# Shaping a minibinder interface against an archaeal acetyltransferase

The target was 2,3,4,5-tetrahydropyridine-2,6-dicarboxylate N-acetyltransferase from Methanosarcina mazei.

Target sequence: MKNYIPFLKSIGVKITGTPRYINYDVKFDSTYNYSLIELNDNCVITGSTIILTHDYSIFHASIGCNKISKNDPEFRRVGKVVIGENAFIGANCILLPNTVIGKNAIVGAGSVVTKDVPENTIVAGNPARIIKTIQEYVDETGIVND

Starting minibinder, 63 residues: SNLTLFQIGAYNFLLEVVKENGYKLSDEEFAKFVEETKHLPDDELFIAVEDTFDELEERKKAQ

The site lay near the target's N-terminus. It combined aromatic and aliphatic side chains (Tyr4, Pro6, Phe7, Ile11, Tyr24, Tyr32, Tyr34) with polar ones (Asn3, Ser10, Asp25, Lys27), and the binder faced it with its first and third helices. All structures and changes in binding described here were computational estimates, not measurements. Each variant was built on the current lead, the best design up to that point, and compared with it.

## The tyrosine patch and the region around target Lys27

For the first variant, F6P/D42M/I47L, the prediction was much better binding than for the starting design. The binder shifted on the target. In helix 1, Phe6 had rested against target Phe7, whereas the new proline met target Ile11, Tyr32 and Tyr34. In helix 3, Asp42 had lacked a stable partner, but Met42 reached target Ile11 and Tyr34. Leu47 kept the isoleucine's contact with target Tyr24. Elsewhere, binder Thr4 gained target Tyr32, while binder Leu5 left target Tyr34 and binder Glu50 lost some hydrogen bonds. Covering the nonpolar patch around target Ile11 probably helped, although no mutation could be credited alone. This variant became the current lead.

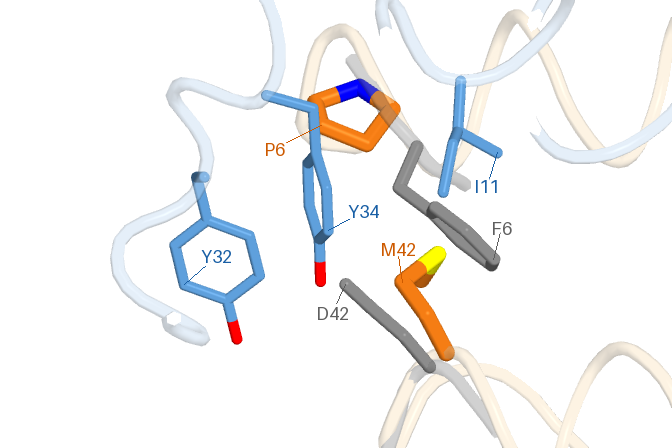
F6P and D42M near target Ile11, Tyr32 and Tyr34, with the old binder laid onto the new pose, old side chains in gray, new ones in orange and target residues in blue. Each close-up shows one of several predicted models, with close polar atoms joined by dashes; the description keeps to bonds found in a majority of the models.

Predicted affinity after L5K/D43N stood above that of the current lead. Neither leucine nor lysine at binder position 5 made a lasting contact. Binder Asp43, in helix 3, had formed a salt bridge with target Lys27, while Asn43 only brushed target Tyr24 and Asp25. Binder Phe53 also replaced Glu50 in packing against target Asn3. These contacts did not explain the gain, but both mutations were carried forward.

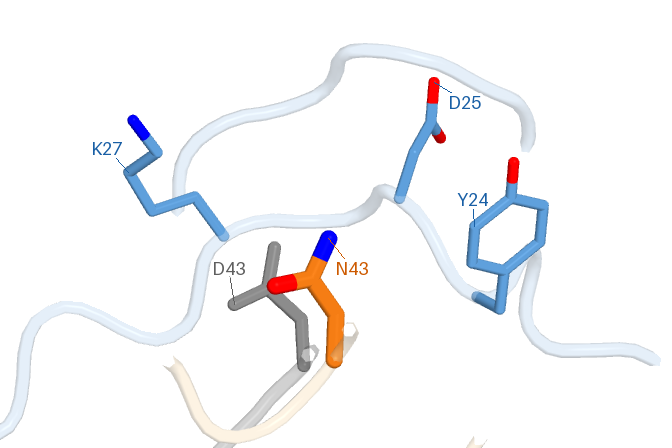
D43N beside target Tyr24, Asp25 and Lys27.

## The surface around target Phe7

Relative to the current lead, F13L/E50R/F53E made the modelled interaction much weaker. Binder Phe13, in helix 1, had covered target Asn3, Pro6, Phe7 and Ser10; leucine reached only Asn3 and Phe7. In helix 3, Arg50 leaned on target Met1, which the glutamate had only grazed, and Glu53 gave up most of the phenylalanine's contact with target Asn3. Binder Met42 gained neighbors, but binder Pro6 and Ala10 lost target Ile11 and Phe7, respectively. Removing broad aromatic surfaces was a plausible cause, and the variant was dropped.

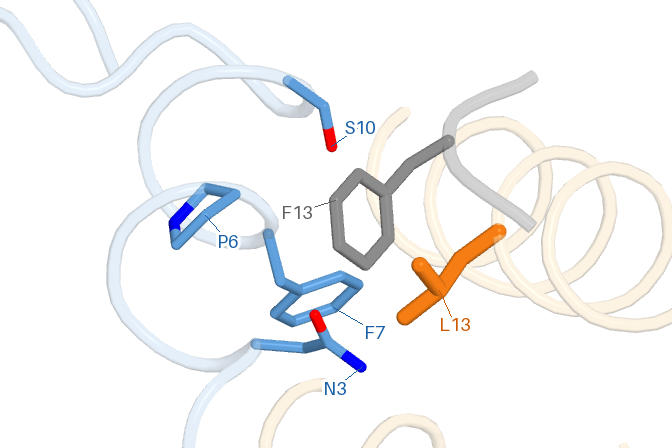
F13L against target Asn3, Pro6, Phe7 and Ser10.

Adding P6K/F46W/L47W to the binder was expected to weaken binding greatly. No reliable bound arrangement emerged, so the new contacts were unknown. Previously, binder Pro6 had occupied the tyrosine patch, Phe46 had lain against target Asn3, Tyr4, Phe7 and Tyr24, and Leu47 had shared Tyr24. A charge on the patch and bulkier rings in helix 3 may have been too much for these surfaces to accommodate. The current lead stayed.

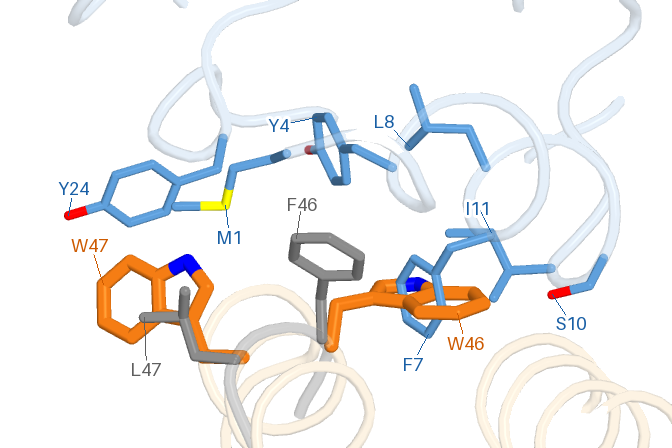
F46W and L47W, laid onto the earlier pose, near target Tyr4, Phe7, Ile11 and Tyr24.

## The polar rim and its nonpolar neighbors

For E36K/P41D, the computed call was better binding. Binder position 36, in helix 2, had no stable target partner before or after. Loop residue Pro41 had none either, but Asp41 formed a salt bridge with target Lys27. Binder Asn43 now hydrogen-bonded to the backbone of target Tyr24 and Val26, and binder Glu50 regained packing against target Asn3. Pairing the lysine from the loop while an amide engaged the backbone probably helped, though a contribution from Lys36 could not be excluded. Both mutations joined the current lead.

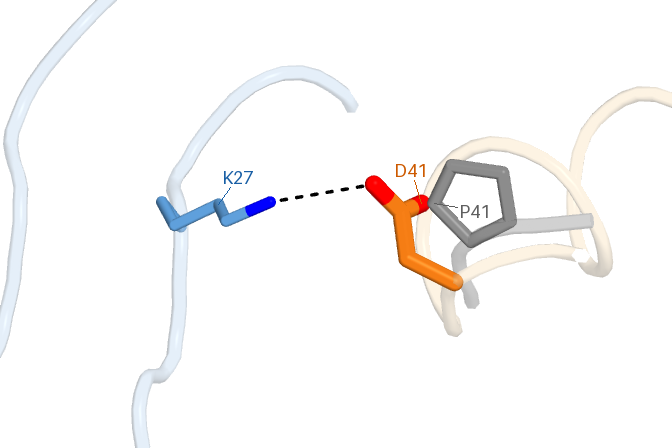
P41D next to target Lys27.

Affinity after N43D/E50A was predicted to stand below that of the current lead. Binder Asp43 formed a salt bridge with target Lys27 in place of the asparagine's backbone hydrogen bonds. Binder Ala50 lost the glutamate's hydrogen bond and packing with target Asn3. Unlike a carboxylate, an amide can both donate and accept hydrogen bonds, which may suit exposed backbone, but either mutation could have caused the decline. Neither was kept.

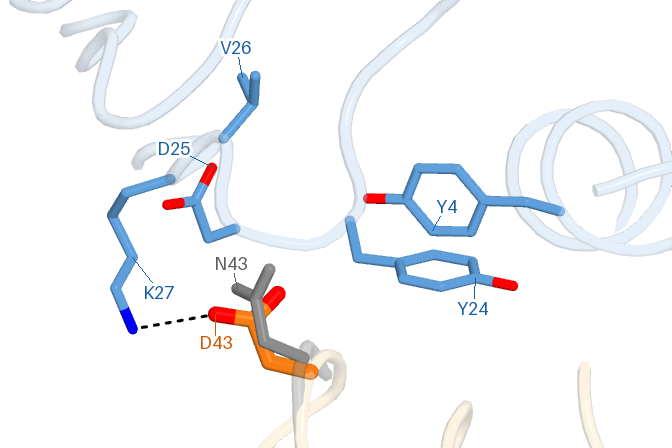
N43D among target Tyr4, Tyr24, Asp25, Val26 and Lys27.

Compared with the current lead, P6F/L47I made the predicted interaction weaker. Both mutations restored starting residues. Binder Phe6 still touched target Ile11, Tyr32 and Tyr34, but binder Thr4 lost Tyr32, and Ile47 only skimmed target Tyr24 where leucine had sat against it. The compact proline may have fitted the patch more closely, or leucine's branching may have suited the tyrosine ring better. The variant was set aside.

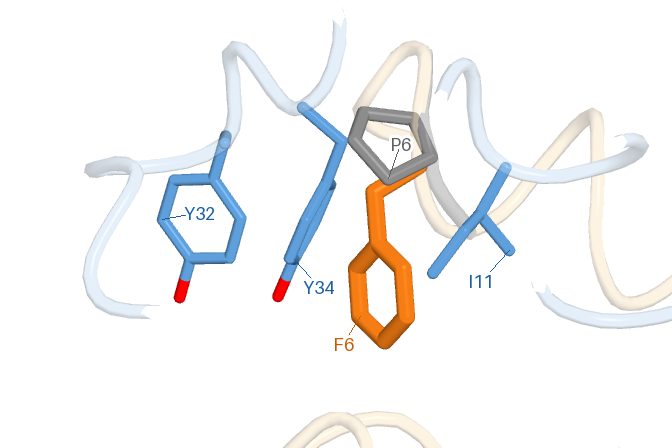
P6F at target Ile11, Tyr32 and Tyr34.

Introducing A10I/N43S was expected to make binding far weaker, and the binder could no longer be placed with confidence. Binder Ala10, in helix 1, had sat directly against target Phe7, where isoleucine might not have had room. Serine, being shorter than binder Asn43, might also have failed to span the backbone of target Tyr24 and Val26. Neither mutation was retained.

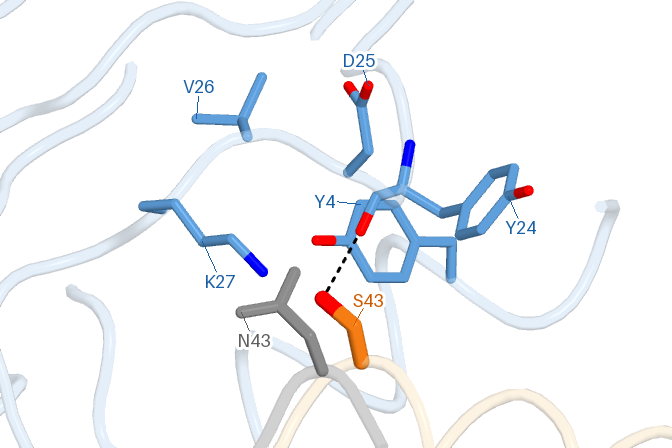
N43S near target Tyr4, Tyr24, Asp25, Val26 and Lys27.

The prediction for M42W/L47M was worse binding. Binder Trp42 kept the methionine's contacts with target Ile11 and Tyr34 and added target Tyr4, Leu8 and Phe28. However, binder Met47 lost the leucine's hold on target Tyr24, and binder Asn43 lost its hydrogen bond to target Val26. Wider contact at one position apparently did not repay the losses nearby, and the current lead was unchanged.

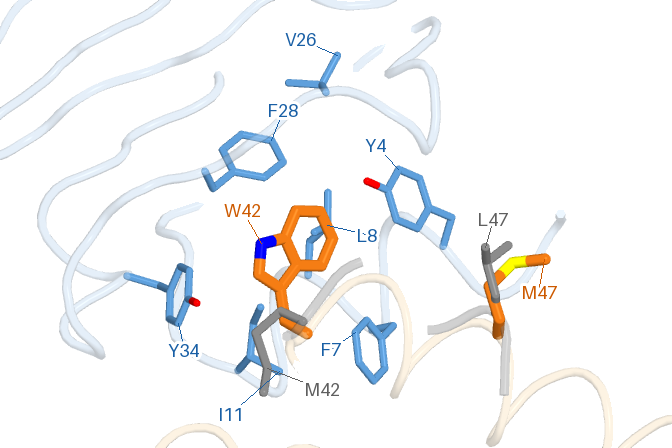
M42W and L47M with target Tyr4, Phe7, Leu8, Ile11, Val26, Phe28 and Tyr34.

## The binding faces of helices 1 and 3

Computed affinity after P6A/E50F fell below that of the current lead. Binder Ala6 retained target Ile11 and Tyr34 but missed Tyr32, which the proline ring had reached. Binder Phe50 lay against target Lys2 instead of hydrogen-bonding to target Asn3, and binder Phe13 lost Asn3 too. Thinner packing on the patch and a missing polar partner were both plausible costs. The variant was rejected.

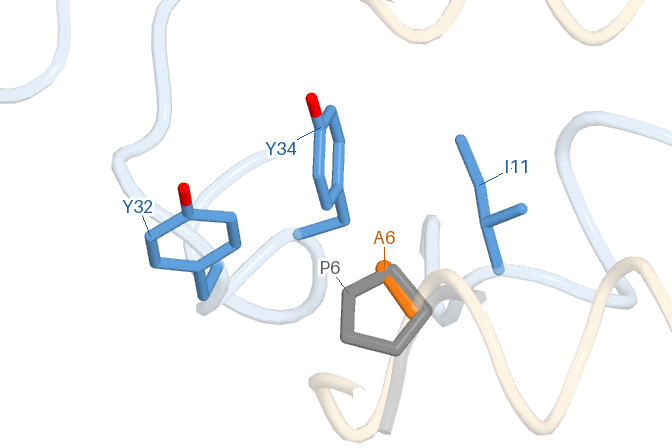
P6A beside target Ile11, Tyr32 and Tyr34.

Relative to the current lead, F13W/F46P made the modelled interaction far weaker, leaving no dependable structure of the complex. Binder Phe13 and Phe46 had both contacted target Asn3 and Phe7. Tryptophan may have crowded that surface, while proline removed an aromatic ring and, lacking a backbone NH, could have disrupted helix 3. Both mutations were discarded.

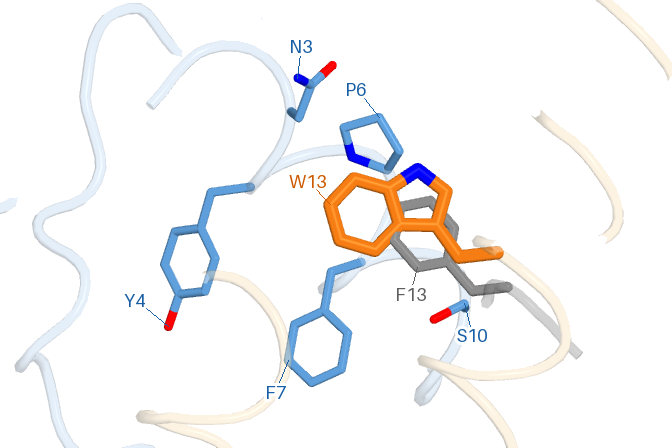
F13W near target Asn3, Tyr4, Pro6, Phe7 and Ser10.

Adding G9L/E50K was predicted to loosen binding greatly, and the binder adopted a different pose. Binder Gly9, in helix 1, had scarcely met target Ser10, whereas Leu9 pressed against target Pro6 and Phe7. Binder Lys50 hydrogen-bonded to the backbone of target Val26, away from the glutamate's partner, Asn3. Either the added bulk or the charge reversal might have displaced the binder. The current lead remained.

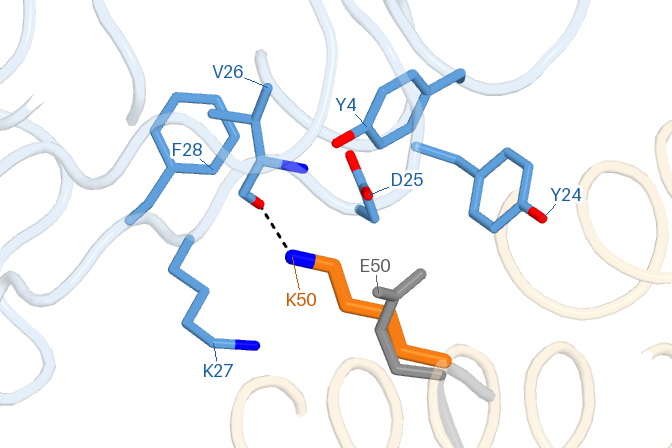
E50K near target Tyr24, Val26 and Lys27, with the old binder laid onto the new pose.

For F13L/E50L, the computed call was much worse binding. Of the target residues that binder Phe13 had covered, leucine kept only Asn3. Binder Leu50 exchanged the hydrogen bond to target Asn3 for packing against target Tyr24. Despite new contacts from binder Met42 and Asn43, binder Pro6 again lost target Ile11, and Ala10 lost target Phe7. Those losses occurred in both Leu13 variants, suggesting that the phenyl ring helped seat helix 1, although F13L was never tested alone. The variant was dropped.

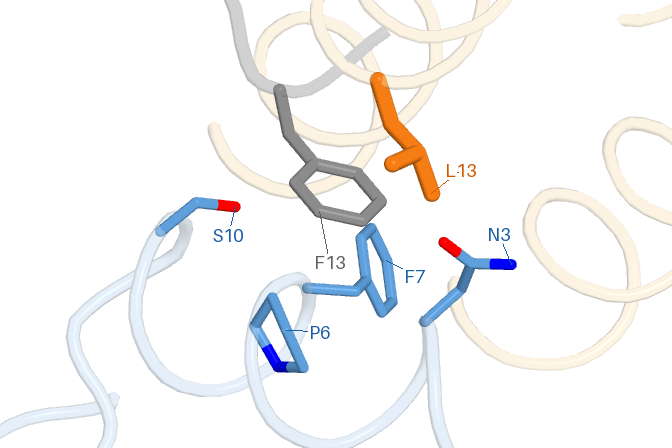
F13L facing target Asn3, Pro6, Phe7 and Ser10.

Predicted affinity after P6F/M42N stood far below that of the current lead. The binder shifted: its residue 6 left the tyrosine patch for target Phe7, Asn42 kept none of the methionine's contacts, and Asn43 lost its backbone hydrogen bonds. Binder Phe6 had stayed on the patch when paired with Met42, but lay on target Phe7 when paired with aspartate or asparagine. A nonpolar residue 42 therefore seemed to help hold the pose. Neither mutation was adopted.

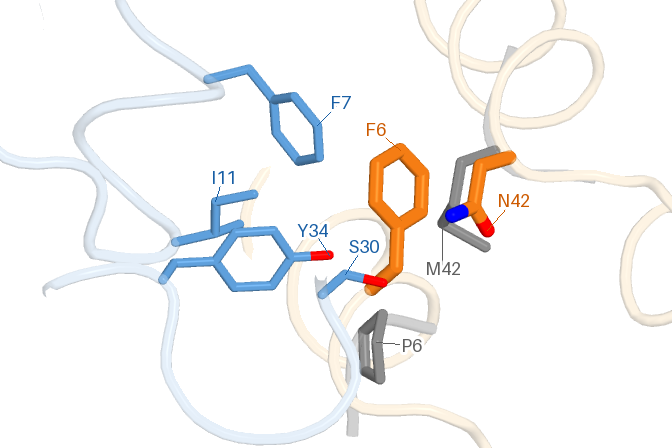
P6F and M42N near target Phe7, Ile11, Ser30 and Tyr34, with the old binder laid onto the new pose.

Against the current lead, T4M/G9L/F53H made the computed interaction much weaker. Binder Met4, in a loop, only grazed target Tyr32, where threonine had packed. Unlike the glycine, binder Leu9 contacted target Ile11, which binder Pro6 lost. Binder His53 replaced packing against target Asn3 with a hydrogen bond, and binder Phe13 lost that residue. Both Leu9 variants fared badly, consistent with limited room there, though each carried other mutations. This one was not kept either.

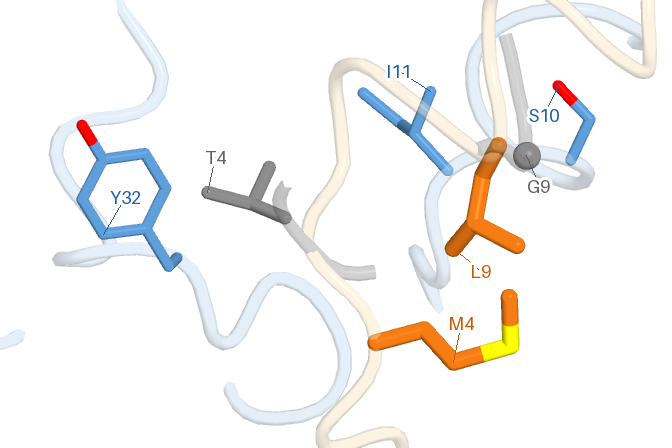
G9L and T4M beside target Ser10, Ile11 and Tyr32.

Adding F13V/L45F was expected to make binding far weaker, and no trustworthy pose was found. Valine is small and β-branched, so it probably could not cover the target surface from Asn3 to Ser10 as binder Phe13 had. Binder Leu45, in helix 3, had only lightly touched target Phe7, and the effect of enlarging it could not be separated. The current lead was retained.

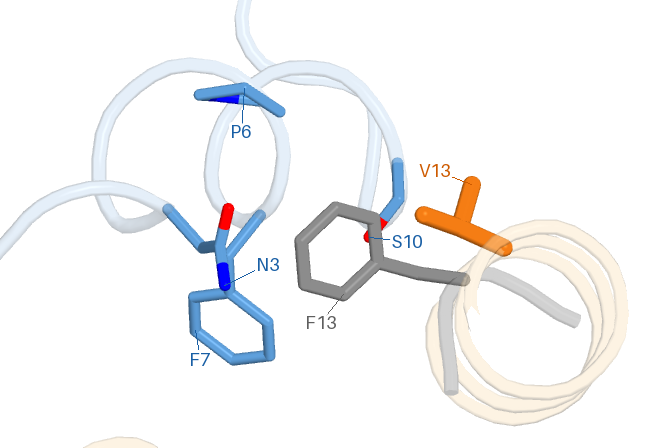
F13V at target Asn3, Pro6, Phe7 and Ser10.

## The whole interface

The best design carried L5K/F6P/E36K/P41D/D42M/D43N/I47L. It was predicted to bind far better than the starting design, with a confidently modelled interface.

Final sequence: SNLTKPQIGAYNFLLEVVKENGYKLSDEEFAKFVEKTKHLDMNELFLAVEDTFDELEERKKAQ

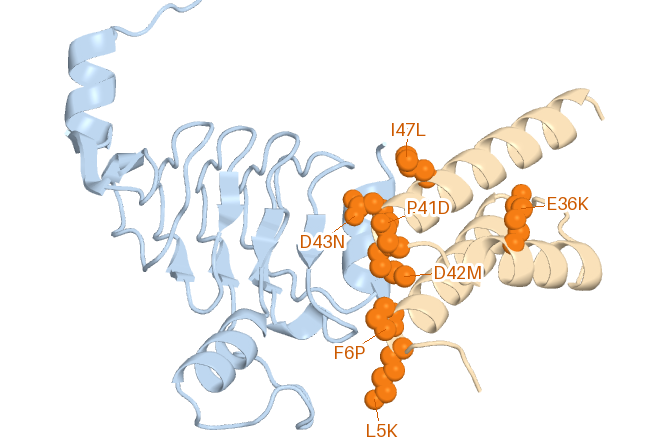
The final complex, with the target in pale blue, the binder in pale orange and side chains that differ from the start as orange spheres.

The predictions favored a closely fitted nonpolar center. Binder Phe13 and Phe46 spread aromatic rings over the surface around target Phe7, with small residues, Gly9 and Ala10, alongside. Compact Pro6 and flexible, nonpolar Met42 on the binder covered target Ile11 and Tyr34, while binder Thr4, Leu47 and Phe53 supplied packing against target Tyr32, Tyr24 and Asn3, respectively. At the rim, the favored binder had an acid at position 41 for target Lys27, a neutral amide at 43 for the target backbone, and glutamate at 50 for target Asn3.

The predictions disfavored binder variants that replaced Phe13, Phe46 or Glu50, enlarged positions 9 or 10, made position 42 polar or very bulky, or exchanged Pro6, Asn43 or Leu47. Because mutations always came in groups, these preferences were firmer for the combinations than for any single residue.